Substitutions in a nanobody against a bacterial acyl carrier protein

The target, a bacterial acyl carrier protein: MNAKTPPPTDEELLQGIAEVARQHLDFDGELTMDTPLIEAMKLDSLRLLTLVVELEDRFLVCLEEGDEDGVETVGDLVAVLRSRLA

The starting nanobody: QVQLVESGGGLVQAEGSLRLSCLVSGDIFNVYFIGWYRQAPGKQREFVARIFSDGGASYADSVRGRFTISKDNSKKTLYLQMGSLQPEDTAVYYCRLLAGGSYWGQGTQVTVSS

Computed backbone of the complex, before any changes:
Amino acid sequence: MNAKTPPPTDEELLQGIAEVARQHLDFDGELTMDTPLIEAMKLDSLRLLTLVVELEDRFLVCLEEGDEDGVETVGDLVAVLRSRLA
Amino acid sequence: QVQLVESGGGLVQAEGSLRLSCLVSGDIFNVYFIGWYRQAPGKQREFVARIFSDGGASYADSVRGRFTISKDNSKKTLYLQMGSLQPEDTAVYYCRLLAGGSYWGQGTQVTVSS
């Protein structure tokens, strides 16, 4: 529970996603809020699971089944993370 | 079922202003954001502005300072106030809701003449 830590900004969430992608998915490209997740990070089922687990650990959140529905870009993922941190 | 209907587009002179509206209907839960995107001919659709579930707003760099996103929950309506419009703002503007799925409106055409 992170109740005493200020919630991350959009920039911090974006940076955290970039760090996880670099470290665990070997992605070294530029990330912006508009970056398409699947194409840019070459996500398959295993790589998506890795991304989710590592983001949960980094931001101390629990993502639920269905949170990925409709998520296409990095900005969409930021919005989901932001909702779970609120 | 969730429906989004945009309105308020049209032809406007450069440096002019326009306000877009998006009426949201249906049962909505697990809202992550509601926002605006645009697509110019021959280009990919791009983010313009969004309001997150916590009330915070975010803008694309190209519109920051010129556009203002807002919502009126009692009217179930999202707004985009566009000022200082330039020809490069010409596009179809789409309302989008991310809430247990991705929902898009039909789009409204904005044309800015020089």

The site was largely helical and acidic. Binder Tyr32, Phe33 and Phe52 gathered around target Ala79, while binder Arg50 and Arg96 paired with target Asp76, and binder Asp54 with target Arg82. CDR3 followed the target loop containing Asp69 and Gly70.

Numbering runs sequentially along each chain, not by an antibody scheme. Every structure and outcome here was computed, not measured. Each mutant was built from and compared with the reference, the best design up to that point.

The short version for F52Y + G100K was better predicted binding. In CDR2, Tyr52 kept the ring's contacts with target Asp10, Ala79 and Arg82 and added a hydrogen bond to Asp10. In CDR3, where glycine had only grazed the target, Lys100 formed salt bridges with target Glu64 and Asp67. Binder Ser58 also gained a hydrogen bond to Asp10, while binder Arg50 lost its salt bridge. Either substitution could have helped, and both entered the reference.

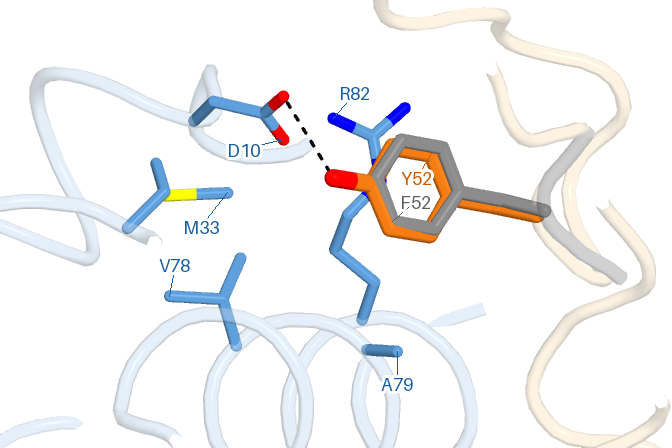
F52Y near target Asp10, Ala79 and Arg82, with the old side chain gray, the new one orange and target residues blue. Only one of the repeated predictions is pictured each time, with dashes for its possible hydrogen bonds; the discussion ignores those that don't recur across predictions.

Our calculations indicated that D54R strongly disfavored complex formation, leaving no reliable pose. Binder Asp54 in CDR2 had formed a salt bridge with target Arg82, so the reversal probably turned attraction into repulsion.

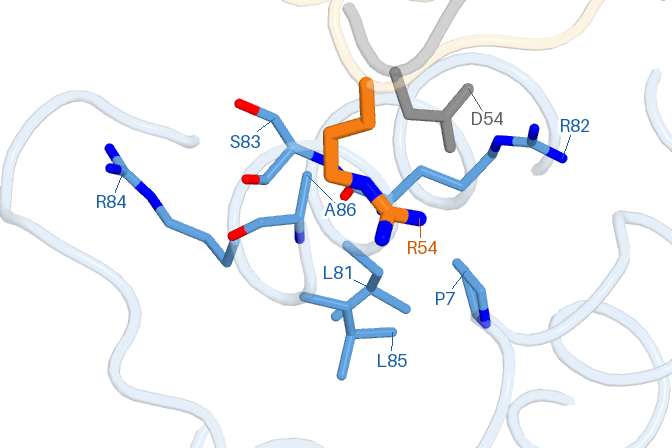
D54R laid onto the earlier design's pose, near target Arg82 and Ser83.

Scoring R50I + D54I suggested much poorer predicted binding, with no dependable placement. Isoleucine could replace neither binder Arg50's hydrogen bond to the target Gly75 backbone nor binder Asp54's salt bridge. Either loss might have been responsible.

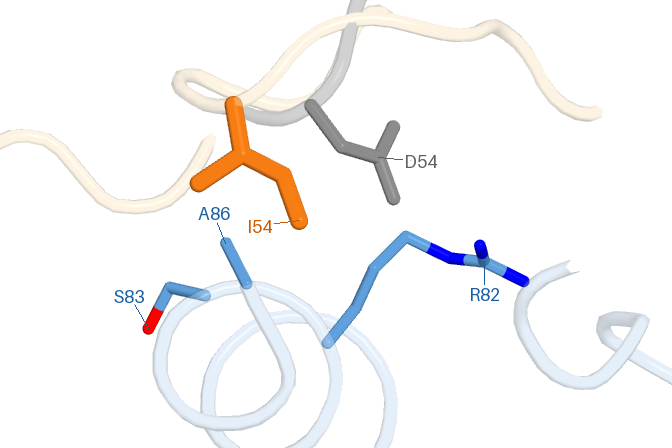
D54I with target Arg82, Ser83 and Ala86.

Introducing Y52F + G101Y was predicted to lower binding sharply, and the pose became uncertain. Binder position 52 lost its hydroxyl, and a ring replaced CDR3 Gly101, which had made a backbone-to-backbone hydrogen bond with target Asp69. The starting design had tolerated Phe52, casting suspicion on Tyr101 without isolating it.

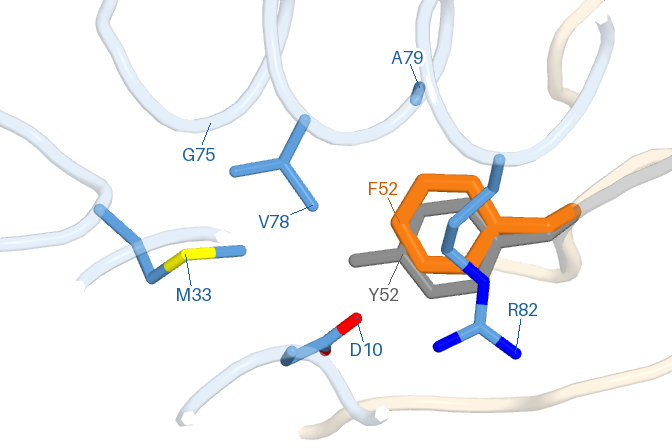
Y52F laid onto the earlier design's pose, near target Asp10, Ala79 and Arg82.

The binder with R96Y + G101K was a much weaker predicted hit than the reference and could not be placed reliably. Arg96 in CDR3 had held both target Asp76 and the target Gly70 backbone. Tyrosine lacked its charge, while lysine added bulk at binder position 101, and either could have hurt.

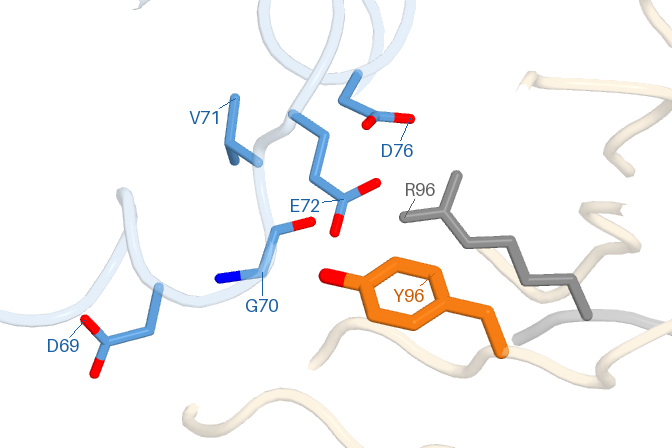
R96Y with target Gly70, Glu72 and Asp76.

Relative to the reference, L98N + G101Y was expected to bind far worse, yielding no convincing complex. Binder Leu98 had rested against target Gly70 and Asp76, and asparagine offered less nonpolar surface there. With Gly101 replaced too, the cause remained ambiguous.

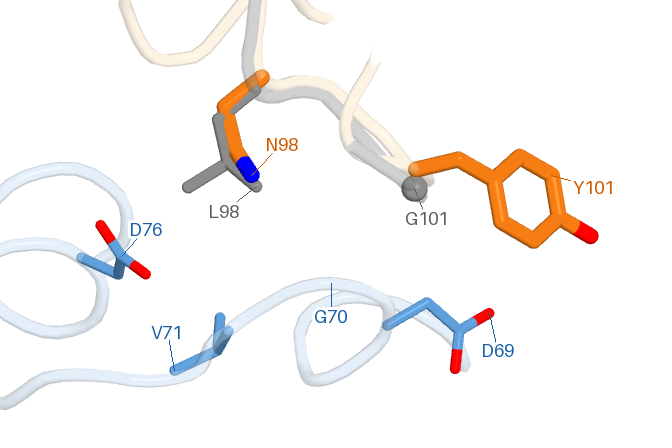
L98N and G101Y laid onto the earlier design's pose, near target Asp69, Gly70 and Asp76.

For S58N + R96S, the short version was much worse modelled binding, with no settled pose. Asparagine may have fitted poorly where binder Ser58 had bonded to target Asp10, and serine at binder position 96 could not form a salt bridge with target Asp76.

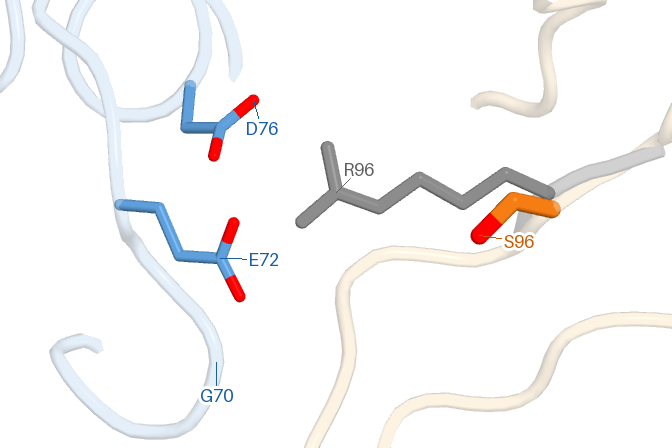
R96S laid onto the earlier design's pose, near target Gly70, Glu72 and Asp76.

Our calculations indicated that Y32N + D54Q weighed heavily against complex formation, and the placement was unreliable. Tyr32 in CDR1 had hydrogen-bonded to target Asp67 and covered Ala79, Val80 and Ser83. Asparagine was perhaps too short for that job, while glutamine removed the charge facing target Arg82.

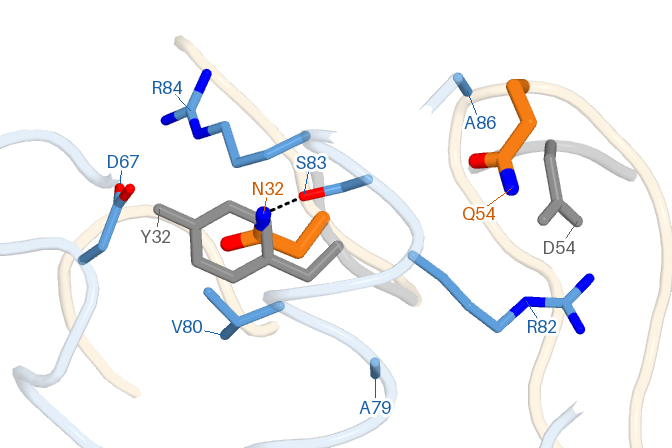
Y32N and D54Q with target Asp67, Val80, Arg82 and Ser83.

Scoring R96A + A99L suggested far poorer modelled binding and gave no trustworthy pose. Alanine stripped away binder Arg96's polar side chain, and leucine added bulk where binder Ala99 had just brushed target Asp69. Their effects could not be separated.

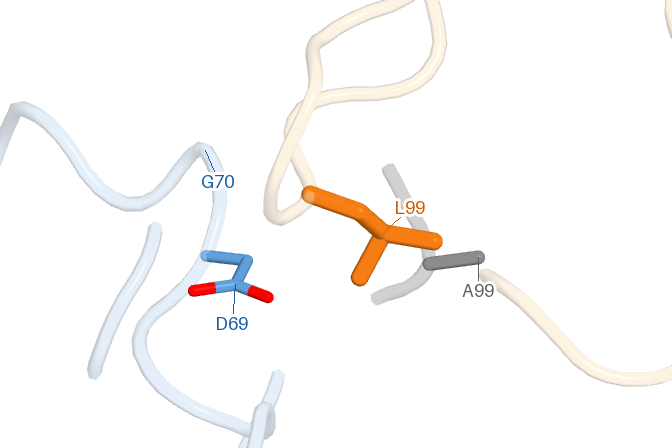
A99L laid onto the earlier design's pose, near target Asp69 and Gly70.

Introducing G101D was expected to lower binding greatly, and by itself it left the pose undetermined. An acid beside target Asp69 could be repelled, but mutants carrying tyrosine or lysine here had also fared badly. A shared explanation would be that the binder loop needed glycine's small size or backbone freedom.

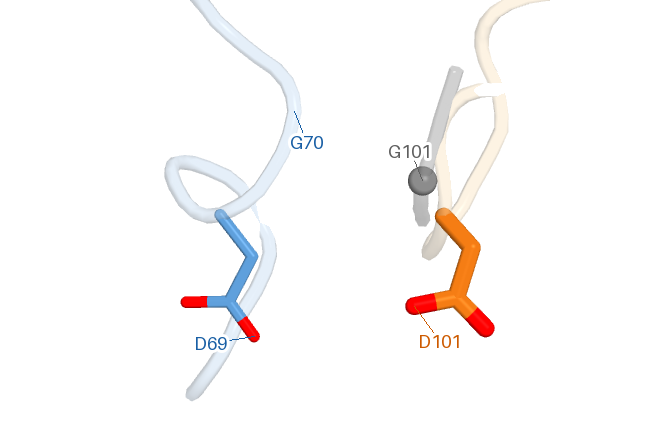
G101D with target Asp69 and Gly70.

The binder with Y52E came out as a far weaker predicted hit, without a credible pose. Glutamate removed the ring lying against target Ala79 and Arg82 and brought a negative charge toward target Asp10. Since phenylalanine and tyrosine had both fitted, the position seemed to want an aromatic ring.

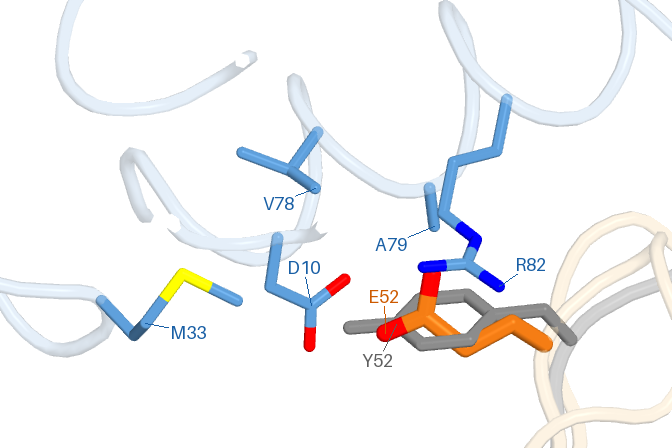
Y52E laid onto the earlier design's pose, near target Asp10, Ala79 and Arg82.

Relative to the reference, R96Q + L98F was predicted to bind much worse, and no clear arrangement emerged. Glutamine could donate hydrogen bonds but had no charge for target Asp76. Phenylalanine may also have crowded the space that binder Leu98 had filled.

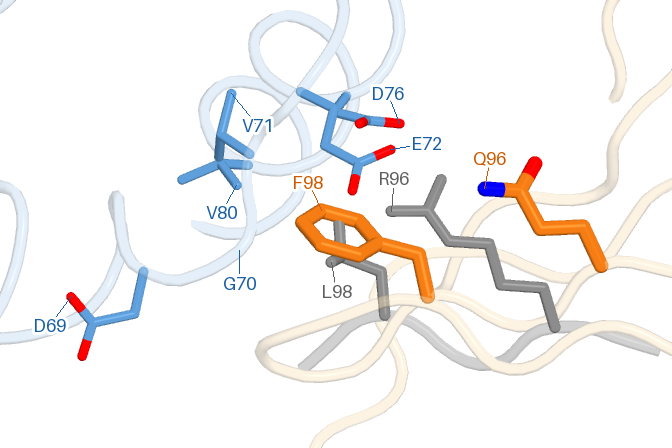
R96Q and L98F with target Gly70, Val71 and Asp76.

The short version for G56T + K100T was far worse predicted binding, with the pose in doubt. Binder Gly56 had sat at the edge of target Arg82, and a branched residue may have strained CDR2. Thr100 gave up lysine's salt bridges, although the starting design had held a pose without them.

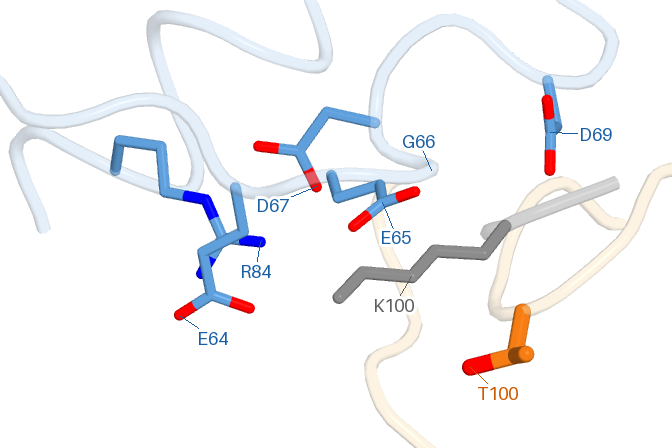
K100T laid onto the earlier design's pose, near target Glu64, Gly66 and Asp67.

Our calculations indicated that F33Y + K100R was roughly neutral toward complex formation. Binder Tyr33 added a hydrogen bond to target Asp76, and binder Arg100 preserved both salt bridges, but binder Arg50 lost its bond to target Gly75. Gains and losses may have balanced, and the reference stayed as it was.

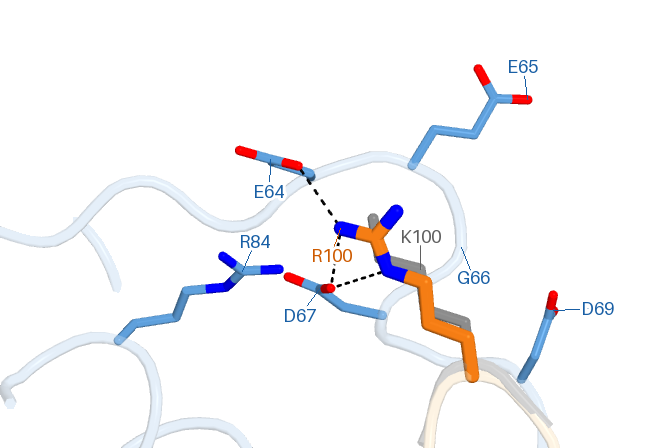
K100R with target Glu64, Gly66, Asp67 and Arg84.

Scoring D54W suggested much poorer predicted binding, with no reliable fit. Tryptophan offered target Arg82 a large ring in place of an opposite charge. Every replacement of binder Asp54 had removed that charge, making the lost salt bridge the simplest common explanation.

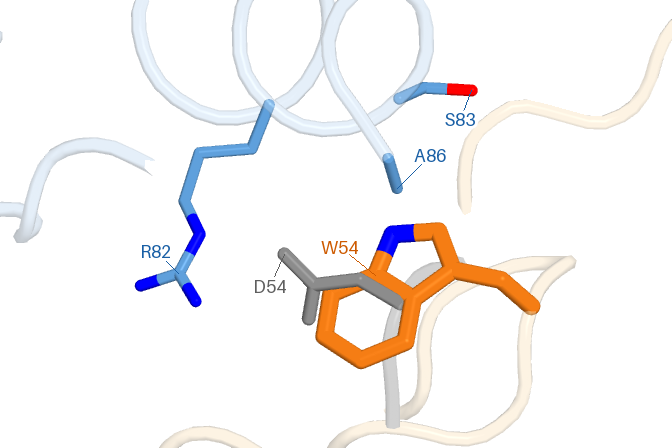
D54W with target Arg82, Ser83 and Ala86.

Introducing Y32K was predicted to raise binding substantially, and this mutant became the reference. Binder Lys32 turned the hydrogen bond with target Asp67 into a salt bridge and still lay against Ala79, Val80 and Ser83. Unlike asparagine, it combined reach with charge, which apparently outweighed the nearness of target Arg84.

Contacts shifted elsewhere too. Binder Arg50 and framework Phe47 met target Met33, and Phe47 gained a backbone hydrogen bond with target Asp34. Binder Phe33 lost contact with target Asp76, as did binder Lys100 with target Glu64 and Gly66.

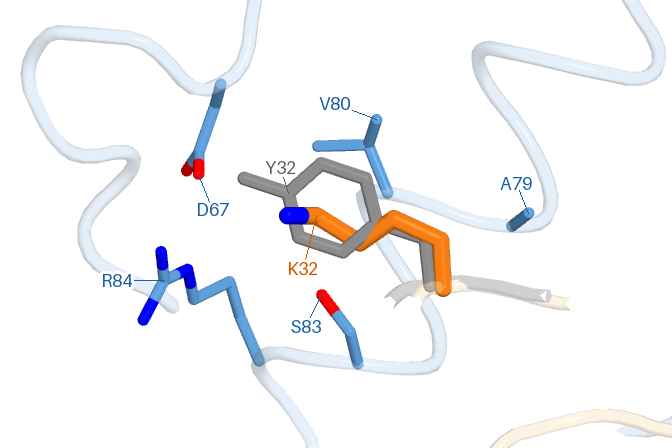
Y32K with target Asp67, Ala79, Val80, Ser83 and Arg84.

The binder with R96N was a much weaker predicted hit than the reference and had no dependable pose. Short, neutral asparagine presumably could not link target Gly70 and Asp76. This single substitution supported what the paired ones had suggested about binder Arg96.

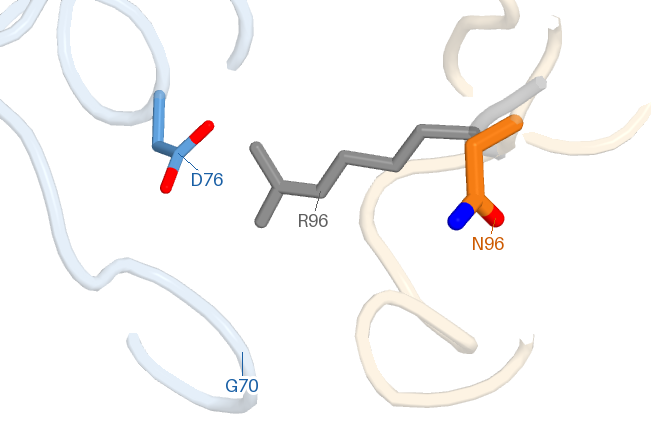
R96N with target Gly70 and Asp76.

Relative to the reference, S53Q + A99G was predicted to bind better, and both substitutions were kept. Binder positions 53 and 99 only skimmed target Ser83 and Asp69, respectively, before and after, and binder Gly101 lost its backbone hydrogen bond. The contacts did not explain the gain.

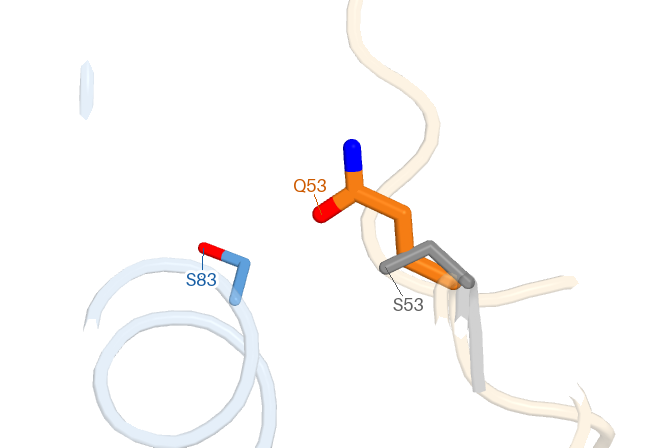
S53Q with target Ser83.

The best design overall carried Y32K + F52Y + S53Q + A99G + G100K. Its interface was modelled with confidence, and its predicted binding was far better than that of the starting nanobody.

Its sequence: QVQLVESGGGLVQAEGSLRLSCLVSGDIFNVKFIGWYRQAPGKQREFVARIYQDGGASYADSVRGRFTISKDNSKKTLYLQMGSLQPEDTAVYYCRLLGKGSYWGQGTQVTVSS

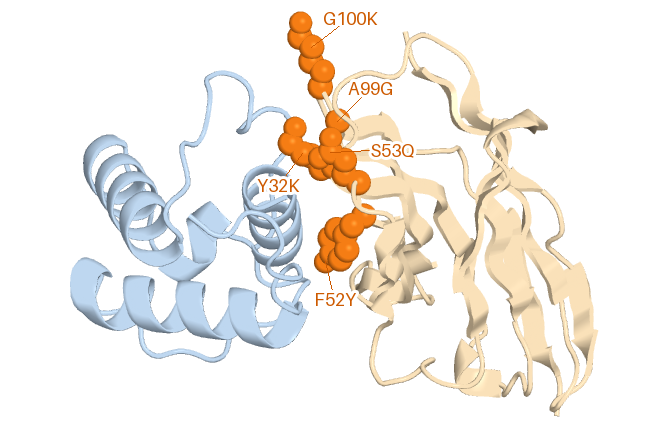
The final complex, with the target pale blue, the binder pale orange and side chains that differ from the start as orange spheres.

Against this target, the predictions favored matched charges around a patch of close packing. On the binder, that meant Lys32 for target Asp67, Arg96 for target Asp76 and the Gly70 backbone, and Asp54 for target Arg82. Position 52 suited an aromatic ring against target Ala79, with the hydroxyls of binder Tyr52 and Ser58 serving target Asp10. Binder Phe33, Phe47, Arg50 and Leu98 supplied further packing. Lys100 arrived in an improved mutant but was not among the final design's main contacts, so its role was less certain.

The predictions argued against replacing binder Asp54 or Arg96, putting an acid at position 52, or adding a side chain at Gly101. Bulk at binder positions 56 and 99 and changes to Arg50, Ser58 or Leu98 deserved caution, though these were only tried alongside other substitutions.